Mutating a nanobody against an Actinomycetes NIPSNAP domain-containing protein

The starting design is a 124-residue nanobody (VHH) modelled against a NIPSNAP domain-containing protein from Actinomycetes.

Target sequence: MIAELRFYTITPGHTQALLDQFTNTSLPLFAKHGIAAGGPWLRRLTKGEQLVYLLEFADEDDRQRRWTAFREDPEWREVVASGAGQVPHVAGSEIVELIR

Starting nanobody: DVQLVESGGGLVQPGGSLRLSCAYSGSTYSNLDVDWYRQAPGKERELVAGIYYNRTKYADSTNYADSVKGRFTISRDSAKNTVYLQMNSLKPEDTAVYYCNAFPEDTFPFGGYWGQGTQVTVSS

Structure prediction before any mutation:
Amino acid sequence: MIAELRFYTITPGHTQALLDQFTNTSLPLFAKHGIAAGGPWLRRLTKGEQLVYLLEFADEDDRQRRWTAFREDPEWREVVASGAGQVPHVAGSEIVELIR
Amino acid sequence: DVQLVESGGGLVQPGGSLRLSCAYSGSTYSNLDVDWYRQAPGKERELVAGIYYNRTKYADSTNYADSVKGRFTISRDSAKNTVYLQMNSLKPEDTAVYYCNAFPEDTFPFGGYWGQGTQVTVSS
Repeated sequence: MIAELRFYTITPGHTQALLDQFTNTSLPLFAKHGIAAGGPWLRRLTKGEQLVYLLEFADEDDRQRRWTAFREDPEWREVVASGAGQVPHVAGSEIVELIR
Repeated sequence: DVQLVESGGGLVQPGGSLRLSCAYSGSTYSNLDVDWYRQAPGKERELVAGIYYNRTKYADSTNYADSVKGRFTISRDSAKNTVYLQMNSLKPEDTAVYYCNAFPEDTFPFGGYWGQGTQVTVSS
């Protein structure tokens, strides 16, 4: 099993917009593609905030298969296209990969 | 932060060729997932081609819109942190601003980063 603990640094002023996108768009797309997701949580830092969430995959082949299907999904492509030219909600990120 | 700079656009006659470049910087990983999109005036931005790193096979895989299959080729030079779109047999309907969109593994699936765009004009 592979778990990804993901930390997204939130663009200042974008916390609610990112939470809305995650709840209304990202989580349904994860579920549609069979990607188990935990969270979200907010992490407070000395400067700013991070969105924290967990993804789980059975193995590396499962991760690749799920991400390929996600990437090719027309719903996802529309989300990407609609965000063009806008300031991103995420200013930086880190993934901590955990394996058994 | 990841930054993207497109280049290589221009004016070309039907049947001609252009090569677009998407140079990226600011990533800790050299194998970003990159899509090319295009937007014609008054139309929505549409996917043209993508290049994605497969960690299991240690190789890239590619995807193309049906309208460009056989004419366009996407490729990567990891040493230069650059993705190319080779466009052959260009048609007037290929006229658009072309944008690259990069997905650092750590920001997928939240839309990634966009470049400024490069204009491609195909006219007789």

Numbering is sequential along each chain and follows no antibody scheme. The nanobody's CDR3 loop lies between the target's strands (R6, Y8, S93, I95) and helices (F30, W67, F70, W76). CDR1 and CDR2 meet the helical stretch from target E60 to R71, while the framework rests on target R77, V80 and A84.

Every structure and binding outcome here is a prediction, with no measured affinity behind it. Each variant mutates the nanobody and is compared with the parent sequence, the best design so far.

1. Y52L and Y113N. In CDR2, Y52 packs against target R71, while Y113 in CDR3 only grazes target V90 and A91. The pair is predicted to be harmless, and the parent stays. L52 still rests on R71 and N113 has no stable contact, so neither aromatic ring appears essential here.

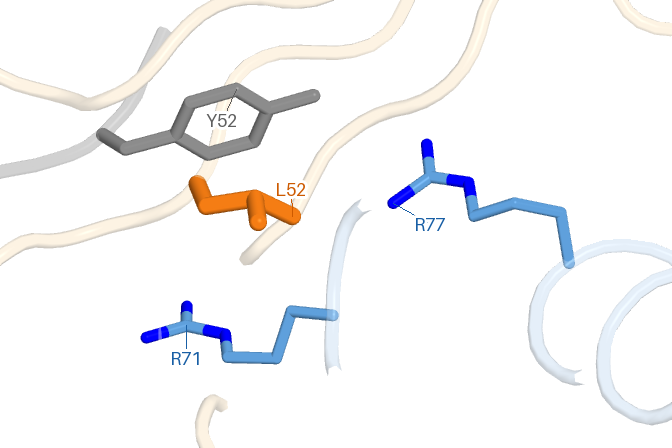
Y52L near target R71 and R77, with the old side chain gray, the new one orange and target residues blue. These views use one predicted model apiece and draw its polar contacts as dashes; the discussion ignores those that don't recur across predictions.

2. N101S and F110L. N101 brushes target V80, and F110 in CDR3 lies against target Y8. Predicted affinity falls, and the variant has no reliable placement on the target. Leucine may be a poor substitute for a ring beside Y8, though N101S could share the blame.

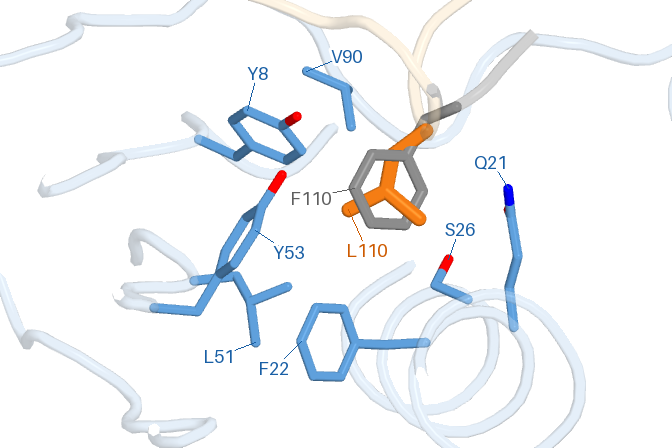
F110L among target Y8, Q21, F22, Y53 and V90.

3. R55K and F108S. R55 in CDR2 forms a salt bridge with target E60 but sits near the like charge of target R63. F108 packs against target W67 and R71, with backbone hydrogen bonds to target R6 and Y8. By the score, the variant is level with the parent, which is kept. K55 holds no lasting contact, and S108 only skims target R6, Y8 and W76. The contacts do not explain why these losses cost so little.

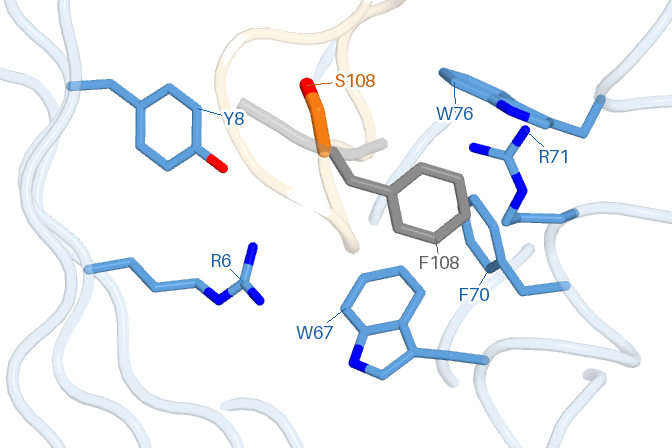
F108S with target R6, Y8, W67 and R71.

4. N101F and E105W. N101 is at the edge of target V80, and E105 in CDR3 lies near another acid, target E4. Predicted affinity holds steady, so neither mutation is kept. F101 now packs against V80, while W105 makes only glancing contact with target E4, R6 and I95. Added packing and the removal of a likely repulsion bring no net gain here.

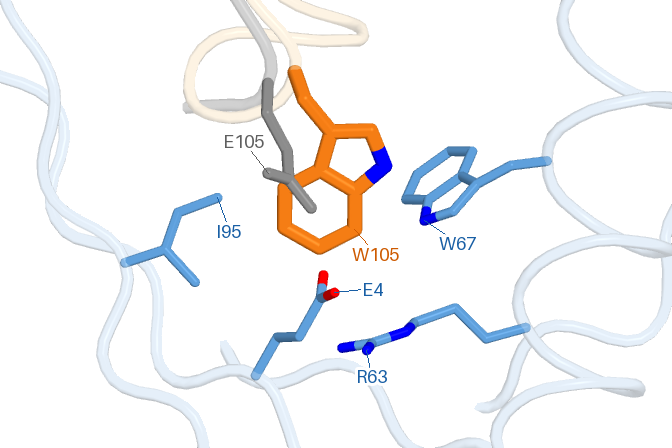
E105W beside target E4, R63, W67 and I95.

5. D106E and P109R. D106 hydrogen-bonds to target S93 and packs against it and I95. P109 nestles among target F30, F70 and W76. Together the mutations are predicted to impair binding. No dependable pose emerges, plausibly because arginine brings a charge into an aromatic cluster, although the longer acid at 106 may also fit badly.

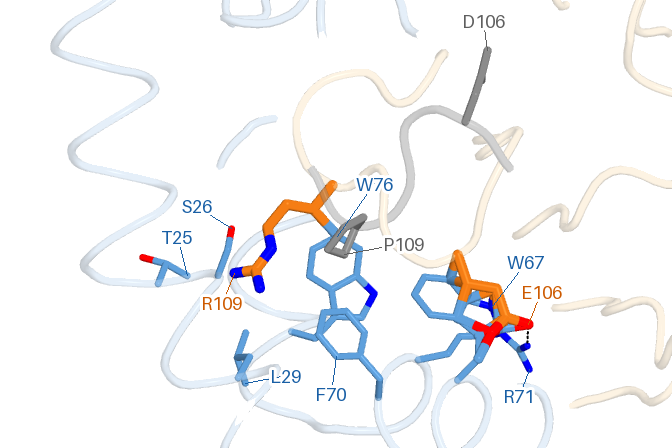
P109R and D106E, with target L29, W67, F70 and W76.

6. F108V and Y113F. F108 leans on target W67 and R71 and bonds through its backbone to target R6 and Y8, while Y113 is peripheral, near target V90 and A91. The changes are predicted to be harmless, leaving the parent in place. V108 packs against target F30, W67, F70 and W76, and nanobody D106 gains a salt bridge to target R63. Nanobody P109 loses target W76, so the loop seems to trade contacts for others of similar worth.

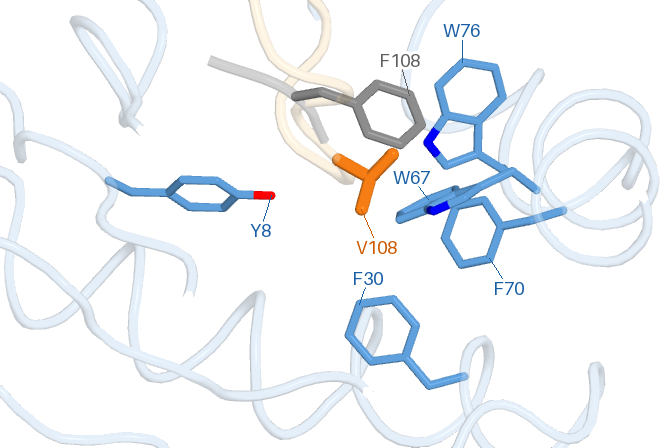
F108V with target F30, W67, F70 and W76, the old binder laid onto the new pose.

7. P109K and G111T. P109 sits against target F30, F70 and W76, and G111 just reaches target W76 and V80. This variant is inferior by the score and cannot be placed with confidence. A second positive charge at 109 suggests that the aromatic cluster disfavors charge, but threonine could also restrict the backbone at 111.

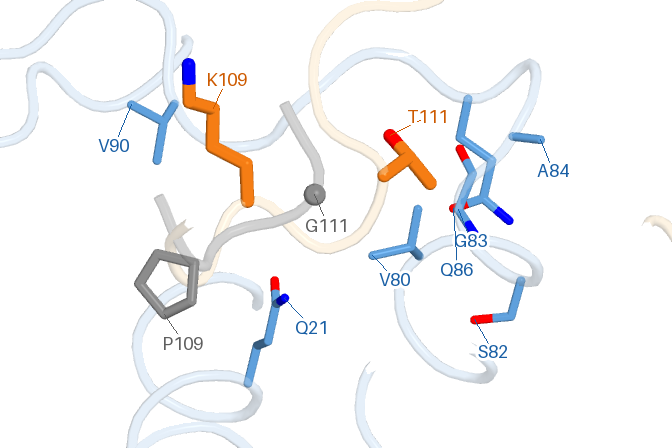
P109K and G111T laid onto the parent's pose, with target Q21, V80, G83 and V90.

8. E105M and P109F. E105 faces the like charge of target E4, and P109 occupies the cluster of target F30, F70 and W76. Predicted affinity rises, and this variant becomes the parent sequence. M105 has no persistent contact, while F109 packs against target Y8 and V90. Nanobody F108 now lies among target R6, F30, L55, W67 and F70, and nanobody D33 and F103 both gain contact with W67. Fuller hydrophobic packing is a likely cause, though relief of repulsion at 105 may contribute.

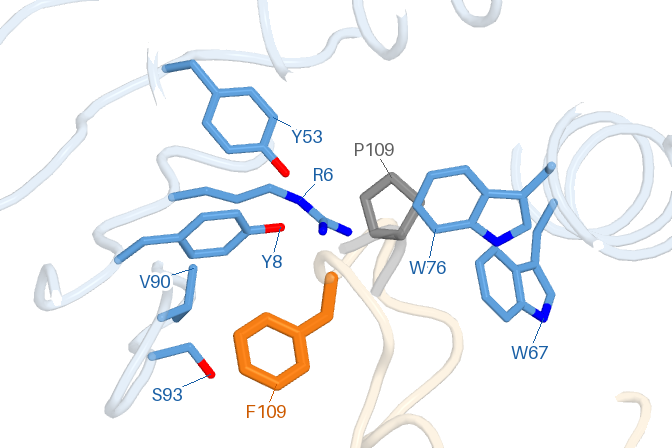
P109F with target Y8, Y53, W76 and V90.

9. D106R and F108S. In the new parent, D106 only brushes target R6 and W67, whereas F108 fills the pocket of target R6, F30, L55, W67 and F70. The pair is predicted to be very harmful, with no trustworthy pose. F108S was tolerated in variant 3, so either the ring matters more in its new seat or R106 is repelled by target R6, or both.

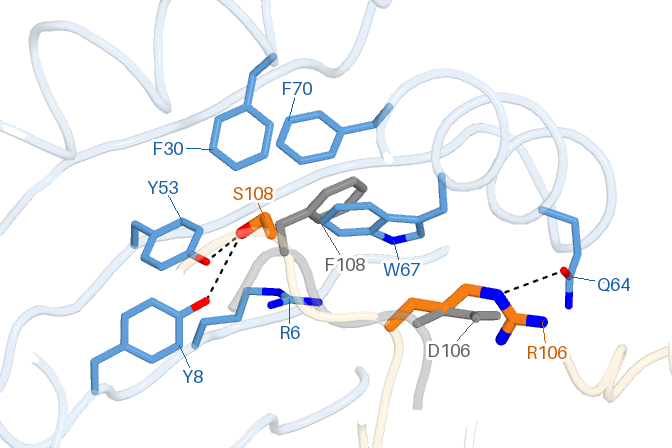
F108S and D106R, with target R6, Y8, F30, W67 and F70.

10. F109Y and G111Y. F109 rests on target Y8 and V90, and G111 lies just within reach of target V80. Against the parent, this variant is inferior by the score. Y109 keeps both partners and Y111 packs against target G83 and H89, but nanobody D33, R55 and T56 lose contacts with target R71, Q64 and D61, respectively. The added bulk may ease CDR1 and CDR2 away from their helix.

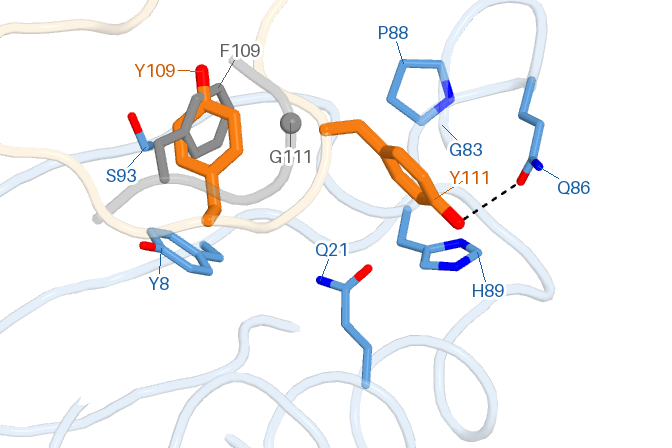
F109Y and G111Y, with target Y8, G83 and H89.

11. D33E and G111S. D33 in CDR1 hydrogen-bonds to target W67 and forms a salt bridge with target R71, while G111 skims target V80. Predicted affinity falls sharply, and the model finds no convincing pose. Glutamate keeps the charge but may overshoot the aspartate's partners. Losing glycine is an equally open explanation.

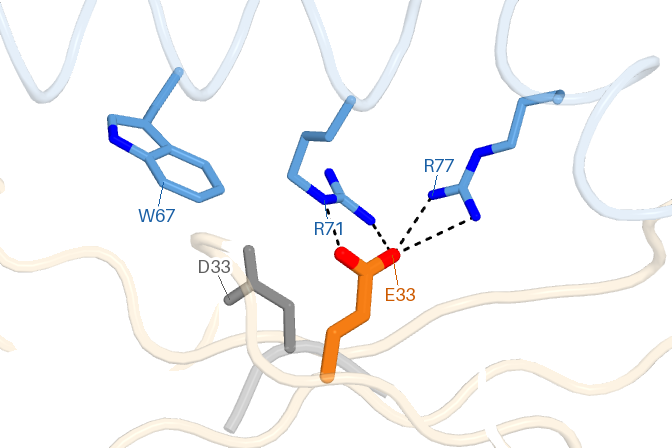
D33E with target W67, R71 and R77.

12. Y52D and F108W. Y52 now packs against target R71 and hydrogen-bonds to target R77. F108 sits in the pocket lined by target F30, L55, W67 and F70. The mutations are predicted to impair binding severely, and the placement becomes uncertain. Tryptophan may be too large for the pocket, or aspartate too short to replace the tyrosine's contacts.

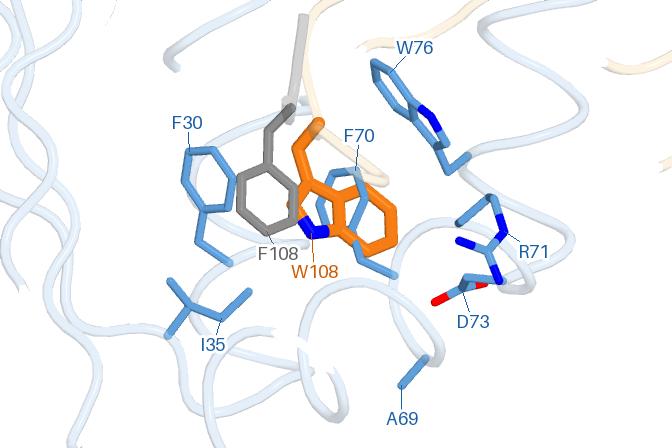
F108W laid onto the parent's pose, with target F30, I35, F70 and W76.

13. D35L and G111S. D35 in CDR1 forms a salt bridge with target R77, and G111 has only its faint contact with target V80. By the score the variant is far inferior, and it lacks a credible pose. Leucine cannot pair with the arginine, which may account for this. However, G111S also appears in variant 11, so it could underlie both drops.

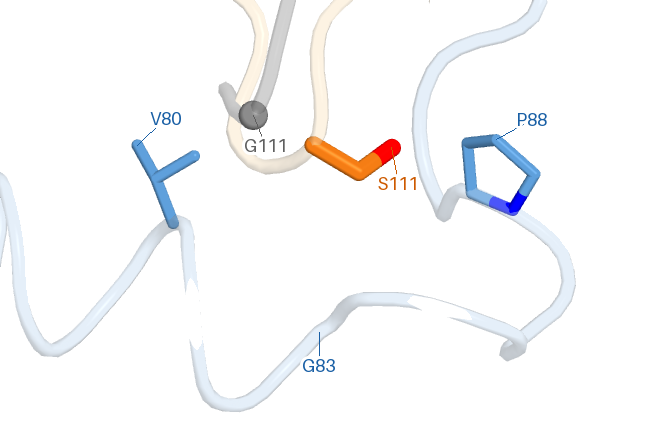
G111S near target V80, G83 and P88.

14. N54L and F108R. N54 in CDR2 lies against target Q64, and F108 packs among target R6, F30, L55, W67 and F70. The pair is predicted to be helpful and passes into the parent sequence. The pose shifts: L54 stays on Q64, R108 packs against W67, and nanobody F109 leaves target V90 to take over R6 and F30. Arginine's long chain can lie along a tryptophan ring, and the neighboring phenylalanine appears to refill the pocket. Neither mutation can be credited alone.

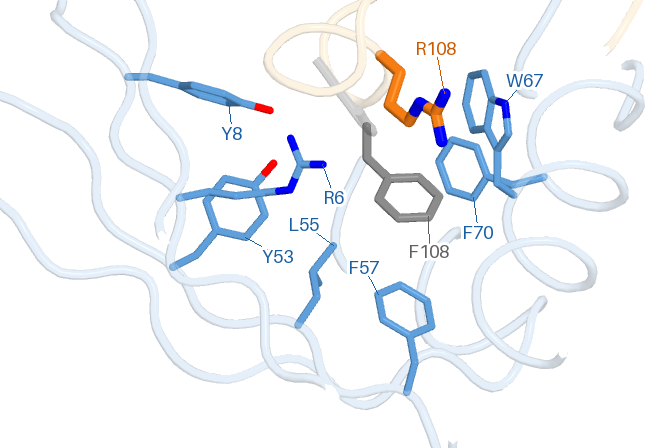
F108R with target R6, Y8, L55, W67 and F70.

15. Y52E and F103S. Y52 now packs against target T68, R71 and E72, with hydrogen bonds to target E72 and R77. F103 in CDR3 rests on target W67. Predicted affinity falls steeply, and no pose is well supported. Two aromatic contacts go at once, and this variant alone cannot show which matters.

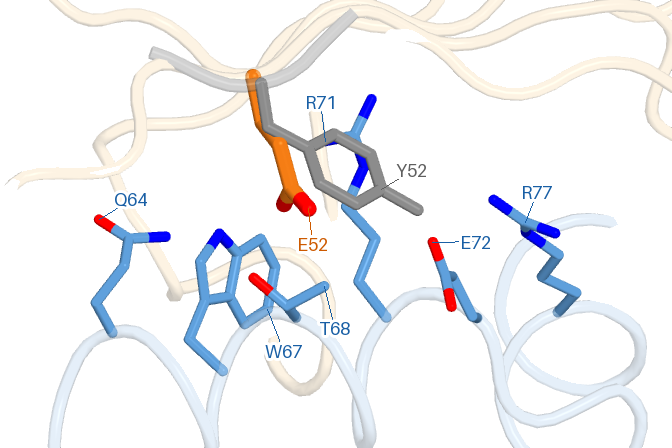
Y52E laid onto the parent's pose, with target T68, R71, E72 and R77.

16. Y52E and P104G. Y52 starts from the same contacts with target T68, R71, E72 and R77, while P104 in CDR3 has no regular partner. This combination is predicted to improve binding and becomes the parent sequence. E52 hydrogen-bonds to target Q64 and T68 and forms a salt bridge with R71, despite the nearby acid E72. Nanobody D33 loses its own bridge to R71, and nanobody F103 gains target V80. G104 has no steady contact but may let the loop relax. The contrast with variant 15 points to F103S as the problem there, unless E52 depends on G104.

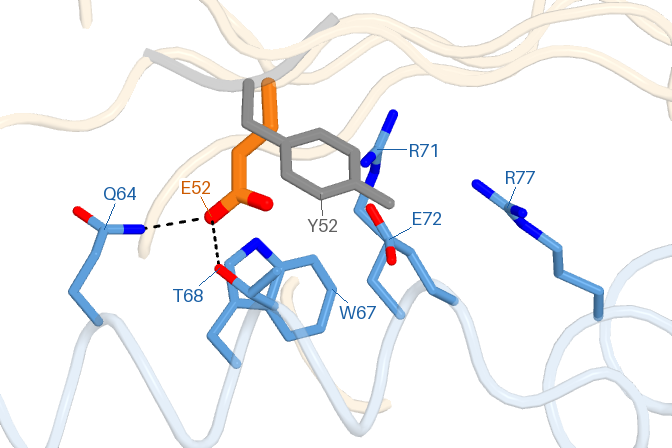
Y52E with target Q64, T68, R71 and E72.

17. Y29F and M105E. Y29 in CDR1 grazes target I95, and M105 hydrogen-bonds through its backbone to target R6. The mutations are predicted to be harmless, and the parent is retained. F29 and E105 keep those contacts, though a few others drop away elsewhere. A backbone bond needs no particular side chain, which may explain why the original glutamate is tolerated.

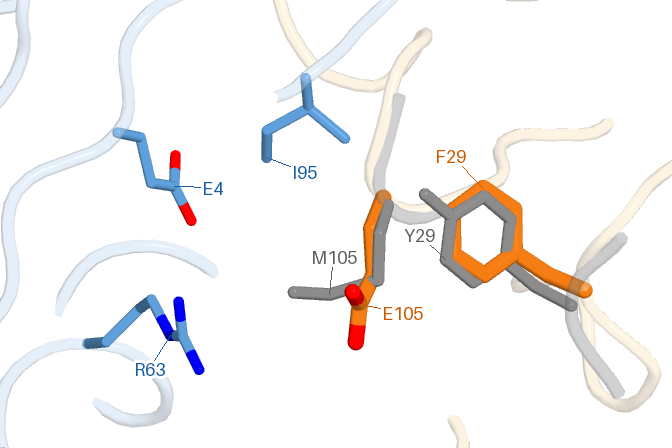
M105E and Y29F, with target E4, R63 and I95.

18. E52H and F109E. E52 bonds to target Q64, T68 and R71, and F109 is surrounded by target R6, F30, I35, L55, W67 and F70. The pair is predicted to be severely harmful, leaving no reliable pose. Burying an acid in this largely hydrophobic pocket is probably costly, and histidine also gives up the salt bridge at 52.

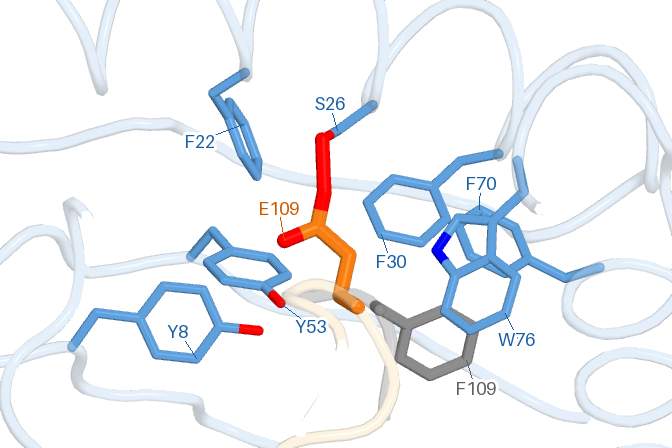
F109E among target Y8, F30, Y53, F70 and W76.

The best design overall is variant 16, which carries Y52E, N54L, P104G, E105M, F108R and P109F. It is far superior to the start by the score, and its interface is predicted with confidence.

Final nanobody: DVQLVESGGGLVQPGGSLRLSCAYSGSTYSNLDVDWYRQAPGKERELVAGIEYLRTKYADSTNYADSVKGRFTISRDSAKNTVYLQMNSLKPEDTAVYYCNAFGMDTRFFGGYWGQGTQVTVSS

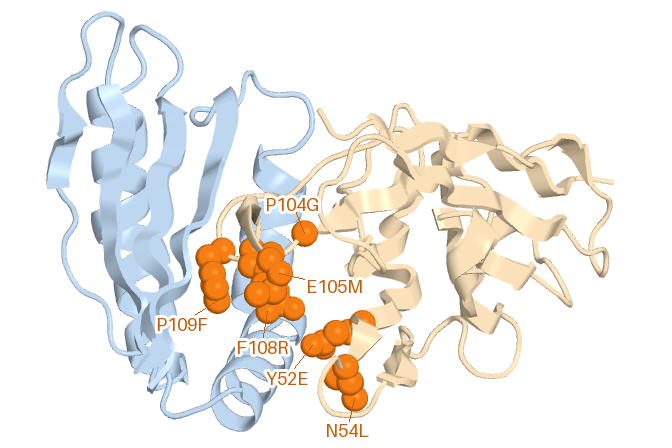
The whole final complex, with the target pale blue, the binder pale orange and side chains that differ from the start as orange spheres.

The predictions favor a CDR3 that fills the pocket of target F30, I35, L55, W67 and F70 with a hydrophobic side chain, here F109. Nanobody F103 on target W67 and V80, and F110 on target Y8 and V90, extend that packing. Position 108 accepts several side chains depending on its neighbors, and positions 105, 106 and 108 hold target R6 through their backbone.

On the helical face, the models favor acids at nanobody 35 and 52 to pair with target R71 and R77, with D33 hydrogen-bonding to target W67. Framework Y37, L47 and W114 cover target R77, V80, A81 and A84.

The predictions argue against a charge of either sign at nanobody 109, shrinking F103 or F110, and replacing D33, D35, D106 or G111. Each such change comes paired with a second mutation, so these cautions remain inferences, best supported at 109 and 111, where the pattern repeats most often.